A binder for this Streptomyces peptidase has to fit a surface of mixed chemistry, where aliphatic side chains, prolines and cysteines lie among polar and charged groups. Covering nonpolar atoms is generally favorable, but any polar group stripped of its water needs a new partner. The binder here is a 68-residue minibinder.

Target sequence: MATEEITPESTPTAASELLVEPLGEAVTTAAEATKLYPIAPGVELHVRSGPGVNYSIVKTLRAGSSVPIICQRSGDTVSGYYGTSKIWDCIGNAQFVSDAYVKTGSDGYVAPRCS

Starting design: MRSYSREEVIRIAMSYDDRKLLRILKRIYRTQKNEEVRRFIAAMIEFLIFINPDADDDGDDDGDFYYG

This is the structural model for those sequences.
């Protein structure tokens, strides 16, 4: 298992002093409403041509991106921001990201399997 | 113009590259009545435009009536 999506400056956040305003936020607006899932905060995430770290990187999503999950399948295990997972999320034709970096709110599948 | 199931939309999304898919999804979205599937299509459209703004080309000219 190789570390593939994580960028080096893994320390994602600026939570240095959060006393400013109490979070007014993060309300998960109707998760079902748009079906876009944010990627882990502060990271850039590689999109691979298949469900594994040895597939070619076809593009890289910038910090703050959100992705659709067209379908999901298993592939290489990745330890990412949201935990360790073998689930890969298909976000387009031949475009997969590791679910370990996608905030789905679940440890399991949230969309149909790809095959 | 028919309604598509989620499974049908998934198959379409895995069959075409991003640019062609964007055009297909915009067209399906116009006639899709199932709210869950409309939201799924809308999210994919939003994402496809976000990752490649140039692919949202568009021959959109409604005011082309000419000037005369």
């Amino acid at each position: 298992m190789a570390t593939e999506e994580i960028t080096p400056e893994s320390t994602p956040t600026a939570a240095s002093e959060l006393l400013v305003e109490p979070l007014g936020e993060a309300v998960t607006t109707a998760a079902e409403a748009t079906k876009l899932y944010p990627i882990a905060p502060g990271v850039e995430l590689h999109v691979r041509s298949g469900p594994g770290v040895n597939y070619s990187i076809v593009k890289t999503l910038r910090a703050g991106s959100s992705v659709p999950i067209i379908c999901q399948r298993s592939g290489d295990t990745v330890s990412g921001y949201y935990g360790t997972s073998k689930i890969w999320d298909c976000i387009g034709n031949a475009q997969f990201v590791s679910d370990a970096y996608v905030k789905t709110g679940s440890d399991g599948y949230v969309a149909p399997r790809c095959s | 113009m028919r309604s598509y199931s989620r499974e049908e939309v998934i198959r379409i999304a895995m069959s075409y590259d991003d640019r062609k898919l964007l055009r297909i999804l915009k067209r399906i979205y116009r006639t899709q009545k199932n709210e869950e599937v409309r939201r799924f299509i809308a999210a994919m459209i939003e994402f496809l435009i976000f990752i490649n703004p140039d692919a949202d080309d568009d021959g959109d000219d409604d005011g082309d009536f000419y000037y005369g």

All structures and outcomes below are computed predictions, and none has been tested by experiment. Each step makes one or more substitutions in the working design, the best sequence so far, and is judged against it. At the outset, the binder's first and third helices supply most of the contacts, while its second reaches the target through D18.

The first step is M14L/D17E. The binder's M14, in helix 1, rests against target C71 and C90, while D17, in the following loop, only grazes target N93. The modeled complex suggests that the pair greatly loosens binding. The variant has no reliable placement on the target, so the starting design stays. Leucine branches and reaches less far than methionine, which may spoil the fit against the cysteines, but its effect cannot be separated from that of D17E.

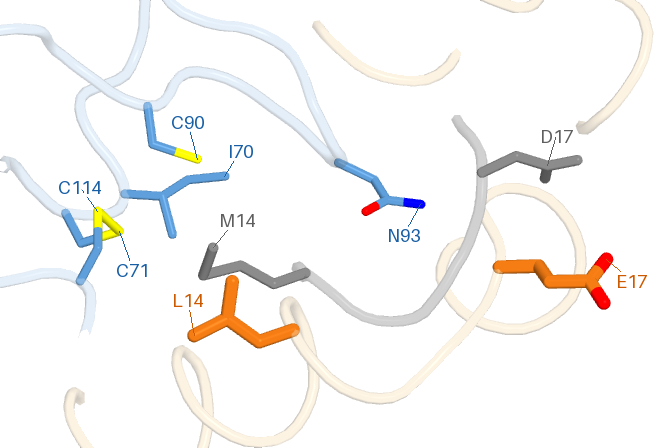
M14L/D17E beside target I70, C71, C90, N93 and C114, with old side chains in gray, new ones in orange and target residues in blue. The close-ups each come from a single predicted structure, whose polar contacts are dashed; the text goes by what most predictions agree on, which may be fewer bonds.

Next comes S15T/R39S/A43S. In helix 1, S15 brushes target N93; in helix 3, R39 lies against target A33, and A43 against target K35 and L36. With these substitutions, affinity is expected to increase, and the variant becomes the working design. T15 forms a backbone-mediated hydrogen bond with target N93, S39 forms another with target T34 and packs against it, and S43 keeps the contact with target L36. Small polar residues may let both helices settle within hydrogen-bonding distance, although no single substitution can take the credit.

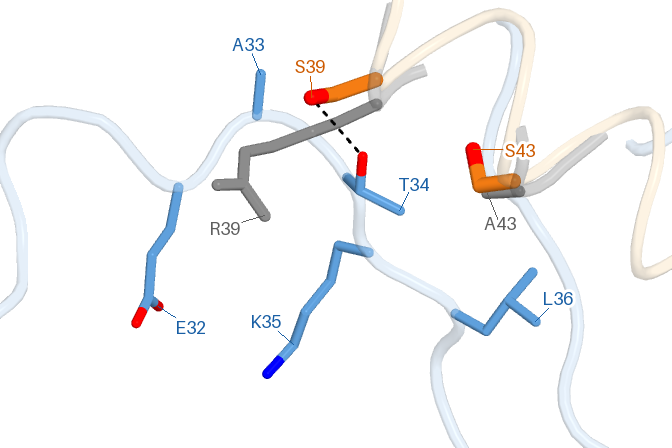
A43S and R39S with target E32, A33, T34, K35 and L36.

F40V/F47I replaces two aromatic rings on helix 3. F40 touches target I70, and F47 sits in a largely nonpolar patch around target L61, S66, V67, P68 and I91. For this binder, the pair is predicted to hinder binding severely. No trustworthy complex emerges, and the variant is dropped. Both replacements are smaller and branch at the beta carbon, so they could leave space unfilled and strain the helix.

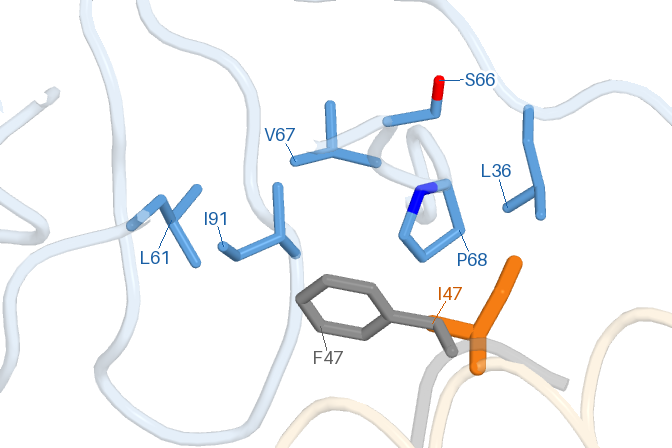
F47I, overlaid on the earlier design's pose, with target L36, L61, S66, V67, P68 and I91.

D17I/E36A/E46D alters three acidic residues of the binder. D17 is the loop residue near target N93, while E36 and E46, on helix 3, lean on target A33 and L36 respectively. The prediction is a much looser binder than the working design. Its position is too uncertain to read contacts from. Glutamate can pack through its methylene groups, so shortening it may cost contact, and isoleucine might also disturb the loop.

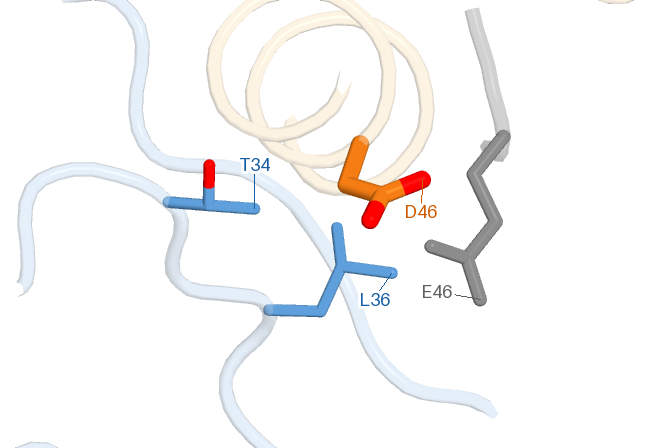
E46D, placed on the earlier design's pose, with target T34 and L36.

A13E/E36N/S39P involves both main helices. Binder A13 meets target I70 and shares a backbone-to-backbone hydrogen bond with target N93; E36 touches target A33, and S39 bonds to target T34. Introduced into this binder, the set is a major setback for predicted binding. No dependable pose remains, and there are two natural suspects. Glutamate puts a charge where a methyl group met a hydrophobic side chain, and proline removes a backbone amide hydrogen from helix 3.

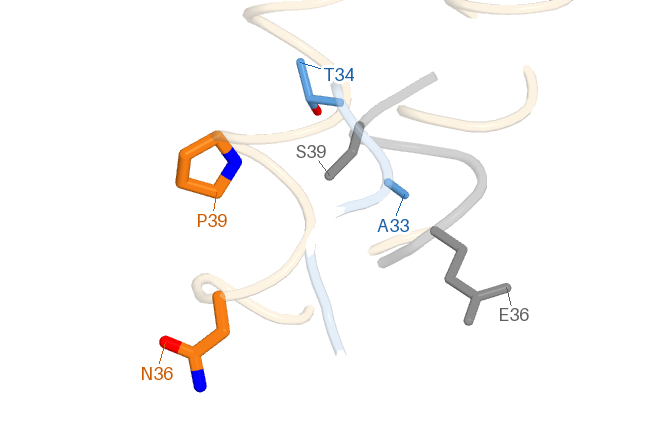
S39P and E36N, superposed on the earlier design's pose, with target A33 and T34.

R6L/F50L acts at the margins, where binder R6 skims target I69 and P112 and binder F50 rests on target S65. Under these substitutions, the computed affinity moves downward, and neither is kept. The leucines find no steady partner, and binder I10 loses its packing against target C71 and P112. New contacts, from M14 to target I70 and from F40 to target T34, apparently fail to compensate. A nonpolar side chain offers little if it does not reach the target.

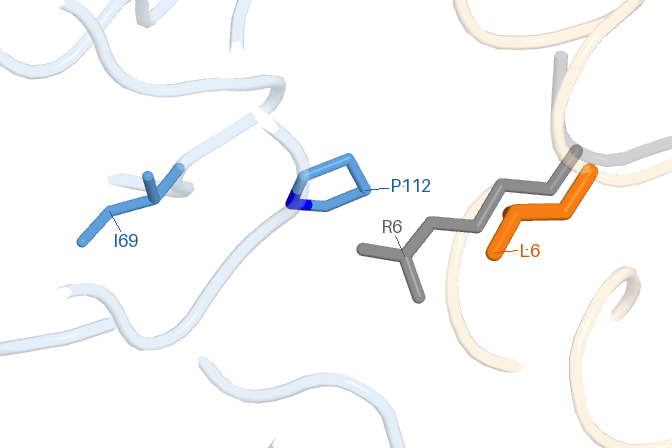
R6L with target I69 and P112.

In E36D/S43E, the outgoing residues both lie on helix 3, E36 against target A33 and S43 against target L36. The modeled complex suggests that this combination loosens binding sharply. The binder can no longer be placed with confidence. Position 43 has so far held alanine or serine close to the target, so a long, charged side chain there is a plausible cause, though the shorter acid at 36 may contribute.

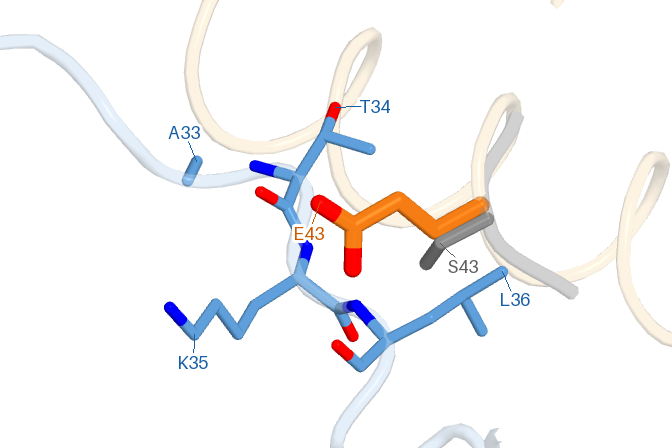
S43E, overlaid on the earlier design's pose, with target A33, T34, K35 and L36.

M14N/D18L makes a nonpolar position polar and a charged one nonpolar. M14 covers target C71 and C90, while D18 forms a salt bridge with target K59 and a hydrogen bond with target Q95. With this exchange, affinity is expected to decrease steeply. No credible bound arrangement is found. Leucine cannot reproduce either polar interaction of the aspartate, and asparagine is a poor match for a sulfur-rich surface, so either loss could be responsible.

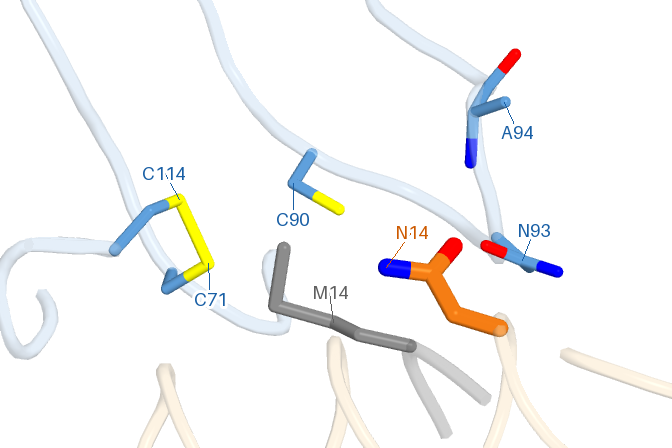
M14N, placed on the earlier design's pose, with target C71, C90, N93, A94 and C114.

M44I is a single substitution in helix 3, where the methionine contacts target P68 and I70. For this binder, it helps predicted binding and is carried forward. I44 packs against target I70 alone, and elsewhere binder M14 gains a contact with target C114. The benefit belongs to this one substitution, but the local contacts do not fully explain it. A compact, less flexible side chain may seat the helices more snugly.

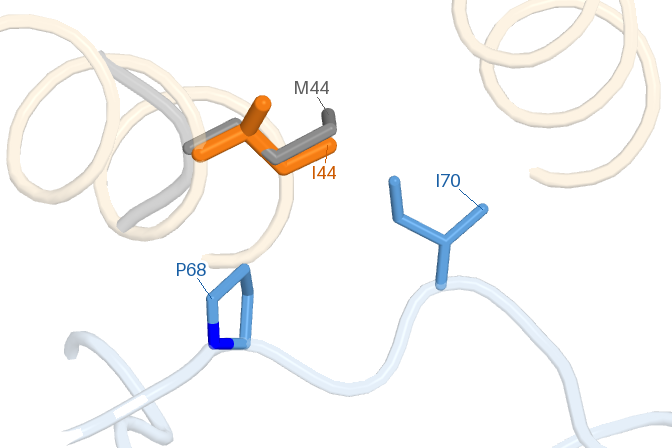
M44I with target P68 and I70.

I44A/E46L replaces that isoleucine, along with the glutamate lying on target L36. The resulting binder is predicted to be far looser than the working design. It has no well-defined pose. Trimming position 44 to a methyl group probably leaves a gap over target I70, although the leucine at 46 is not tested alone and may share the blame.

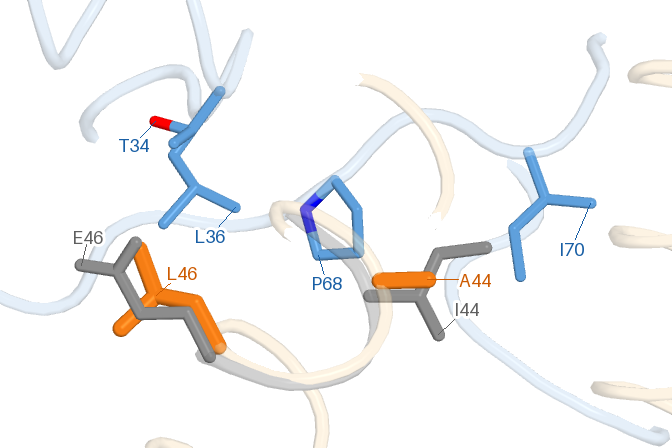
E46L and I44A, superposed on the earlier design's pose, with target T34, L36, P68 and I70.

S43A/F47W/F50E runs along one face of helix 3. S43 touches target T34, K35 and L36; F47 touches target L61, V67, P68 and I91; and F50 touches target R62 and S65. Introduced together, the substitutions are a large setback for modeled binding. A43 and W47 keep the same partners, and W47 even adds a hydrogen bond to the backbone of target I91. However, E50 merely grazes target S66, and binder T15 loses its bond to target N93. Those losses may outweigh the gain, so a new hydrogen bond is best judged alongside the rest of the interface.

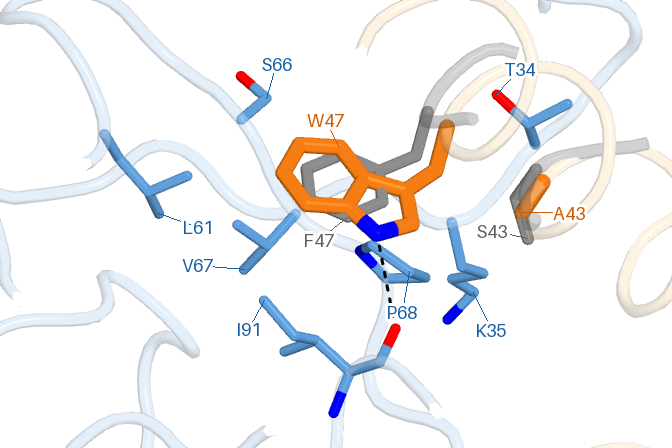
F47W and S43A with target T34, K35, L61, S66, V67, P68 and I91.

D18R/E46G/F47L changes the aspartate paired with target K59 and Q95, the glutamate on target L36, and the phenylalanine in the nonpolar patch. Under this set, predicted affinity moves far downward. There is no reliable complex to inspect, but each change carries a possible cost: arginine could repel the target lysine, glycine tends to destabilize helices, and leucine covers less surface than a phenyl ring.

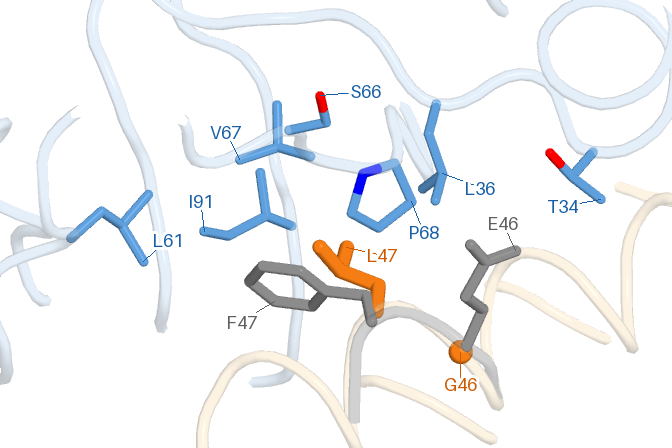
F47L and E46G, overlaid on the earlier design's pose, with target T34, L36, L61, S66, V67, P68 and I91.

D17N removes the charge from the loop residue that lightly touches target N93. The modeled complex suggests that it leaves binding essentially unchanged, and the working design keeps D17. The asparagine makes the same faint contact. Because the two side chains have nearly the same shape, this comparison implies that the charge contributes little here.

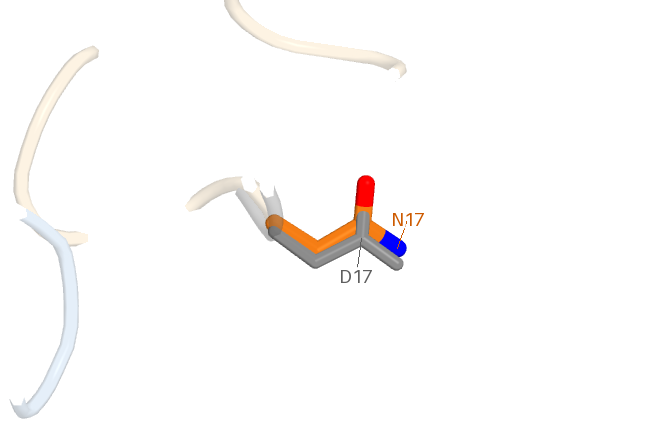
D17N, with no target residue near enough to be drawn.

F47W now appears alone, enlarging the ring that sits against target L61, V67, P68 and I91. With this substitution, affinity is expected to decrease, so phenylalanine stays. Tryptophan trades target L61 for S66 and keeps the other partners, while binder F50 loses its contacts with target R62 and S65. The indole may be too bulky to sit as the phenyl ring does. The larger drop with S43A/F47W/F50E suggests that the accompanying substitutions there add a penalty.

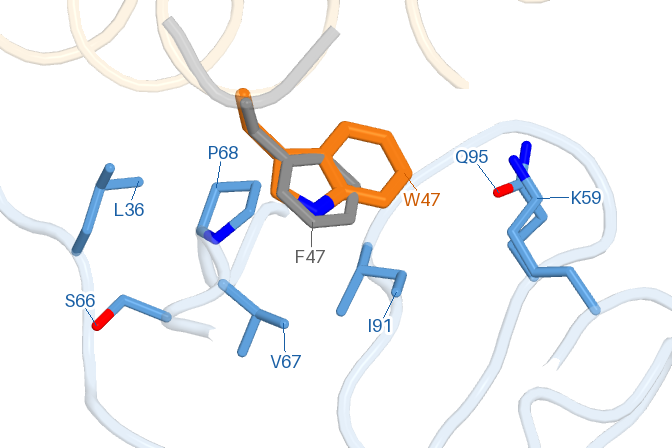
F47W with target L36, K59, S66, V67, P68, I91 and Q95.

R6Y/I10R/F47I combines another change to that ring with two in helix 1. R6 makes glancing contact with target I69, A111 and P112, and I10 nestles against target I70, C71 and P112. For this binder, the combination is predicted to hinder binding greatly. The pose is unresolved. Arginine at 10 would bring charge onto a hydrophobic surface, and F47I has now appeared in two poor variants, which casts suspicion on it without isolating its effect.

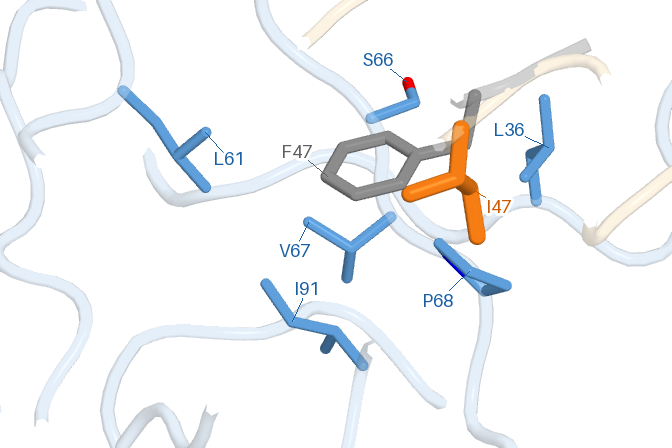
F47I, placed on the earlier design's pose, with target L36, L61, S66, V67, P68 and I91.

E46Y/D54E replaces the helix 3 glutamate on target L36 and a loop aspartate that has no steady partner. This binder is predicted to be tighter than the working design and takes its place. Y46 retains target L36 and extends to V27 and T28, while E54 just brushes target K59. The pose shifts: binder I51 meets target S65 and S66, binder N52 hydrogen-bonds to target K59, and binder F50 leaves target R62 and S65. The broad tyrosine ring is an appealing explanation, but its contribution is entangled with D54E and the movement.

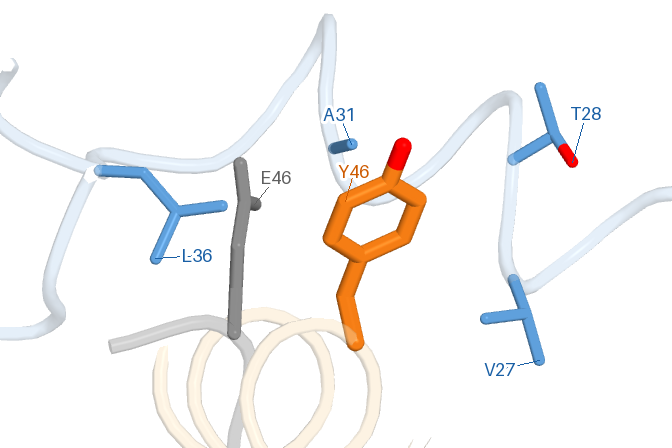
E46Y, with the old binder laid onto the new pose, beside target V27, T28, A31 and L36.

I45L swaps isomers at a helix 3 position with no lasting target contact. Introduced into this binder, it is a roughly neutral change for predicted binding and is not adopted. The pose shifts again, with L45 grazing target T29 and Y46 losing target V27. A small gain and a small loss may simply offset each other.

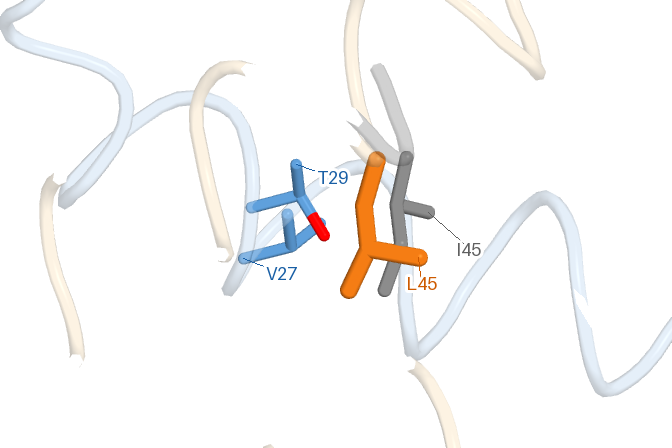
I45L with target V27 and T29.

The best design overall carries S15T/R39S/A43S/M44I/E46Y/D54E. It is predicted to bind far better than the starting design, with a confidently modeled interface.

Final design: MRSYSREEVIRIAMTYDDRKLLRILKRIYRTQKNEEVRSFIASIIYFLIFINPEADDDGDDDGDFYYG

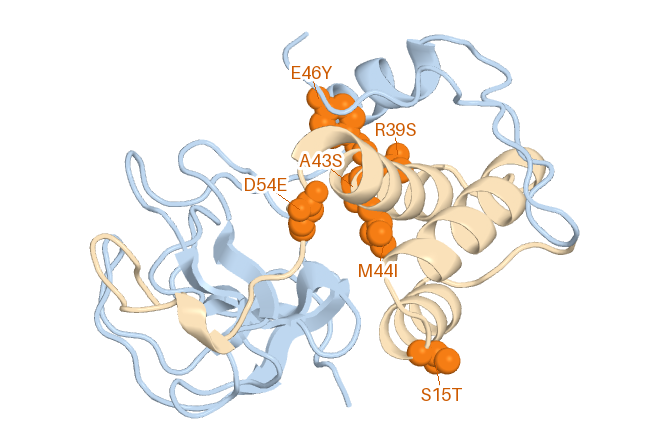
The whole final complex, with the target in pale blue, the binder in pale orange and side chains that differ from the start as orange spheres.

For this target, the predictions favor closely fitted nonpolar side chains at the center of the interface. Binder I10, A13, F40 and I44 surround target I70, with isoleucine preferred to methionine at 44. Binder M14 covers target C71, C90 and C114, and F47 fills the patch formed by target L61, V67, P68 and I91. Near target T34 and L36, the favored design has small residues at 39 and 43, followed by a tyrosine at 46 that reaches target V27 and T28.

Polar contacts border this core in the model. Binder A13 and T15 make backbone-mediated hydrogen bonds with target N93, an acidic D18 pairs with target K59 and Q95, and N52 also bonds to that lysine. The binder's tail adds contacts at positions no step varies, including D56 with target V58 to T60, and Y66 and Y67 around target E44 and H46.

The predictions argue most directly against tryptophan at binder position 47. With less certainty, because the substitutions come in groups, they also disfavor smaller side chains at 40 and 47, alanine at 44, replacement of M14 or D18, charges at 10, 13 or 43, and proline or glycine within helix 3.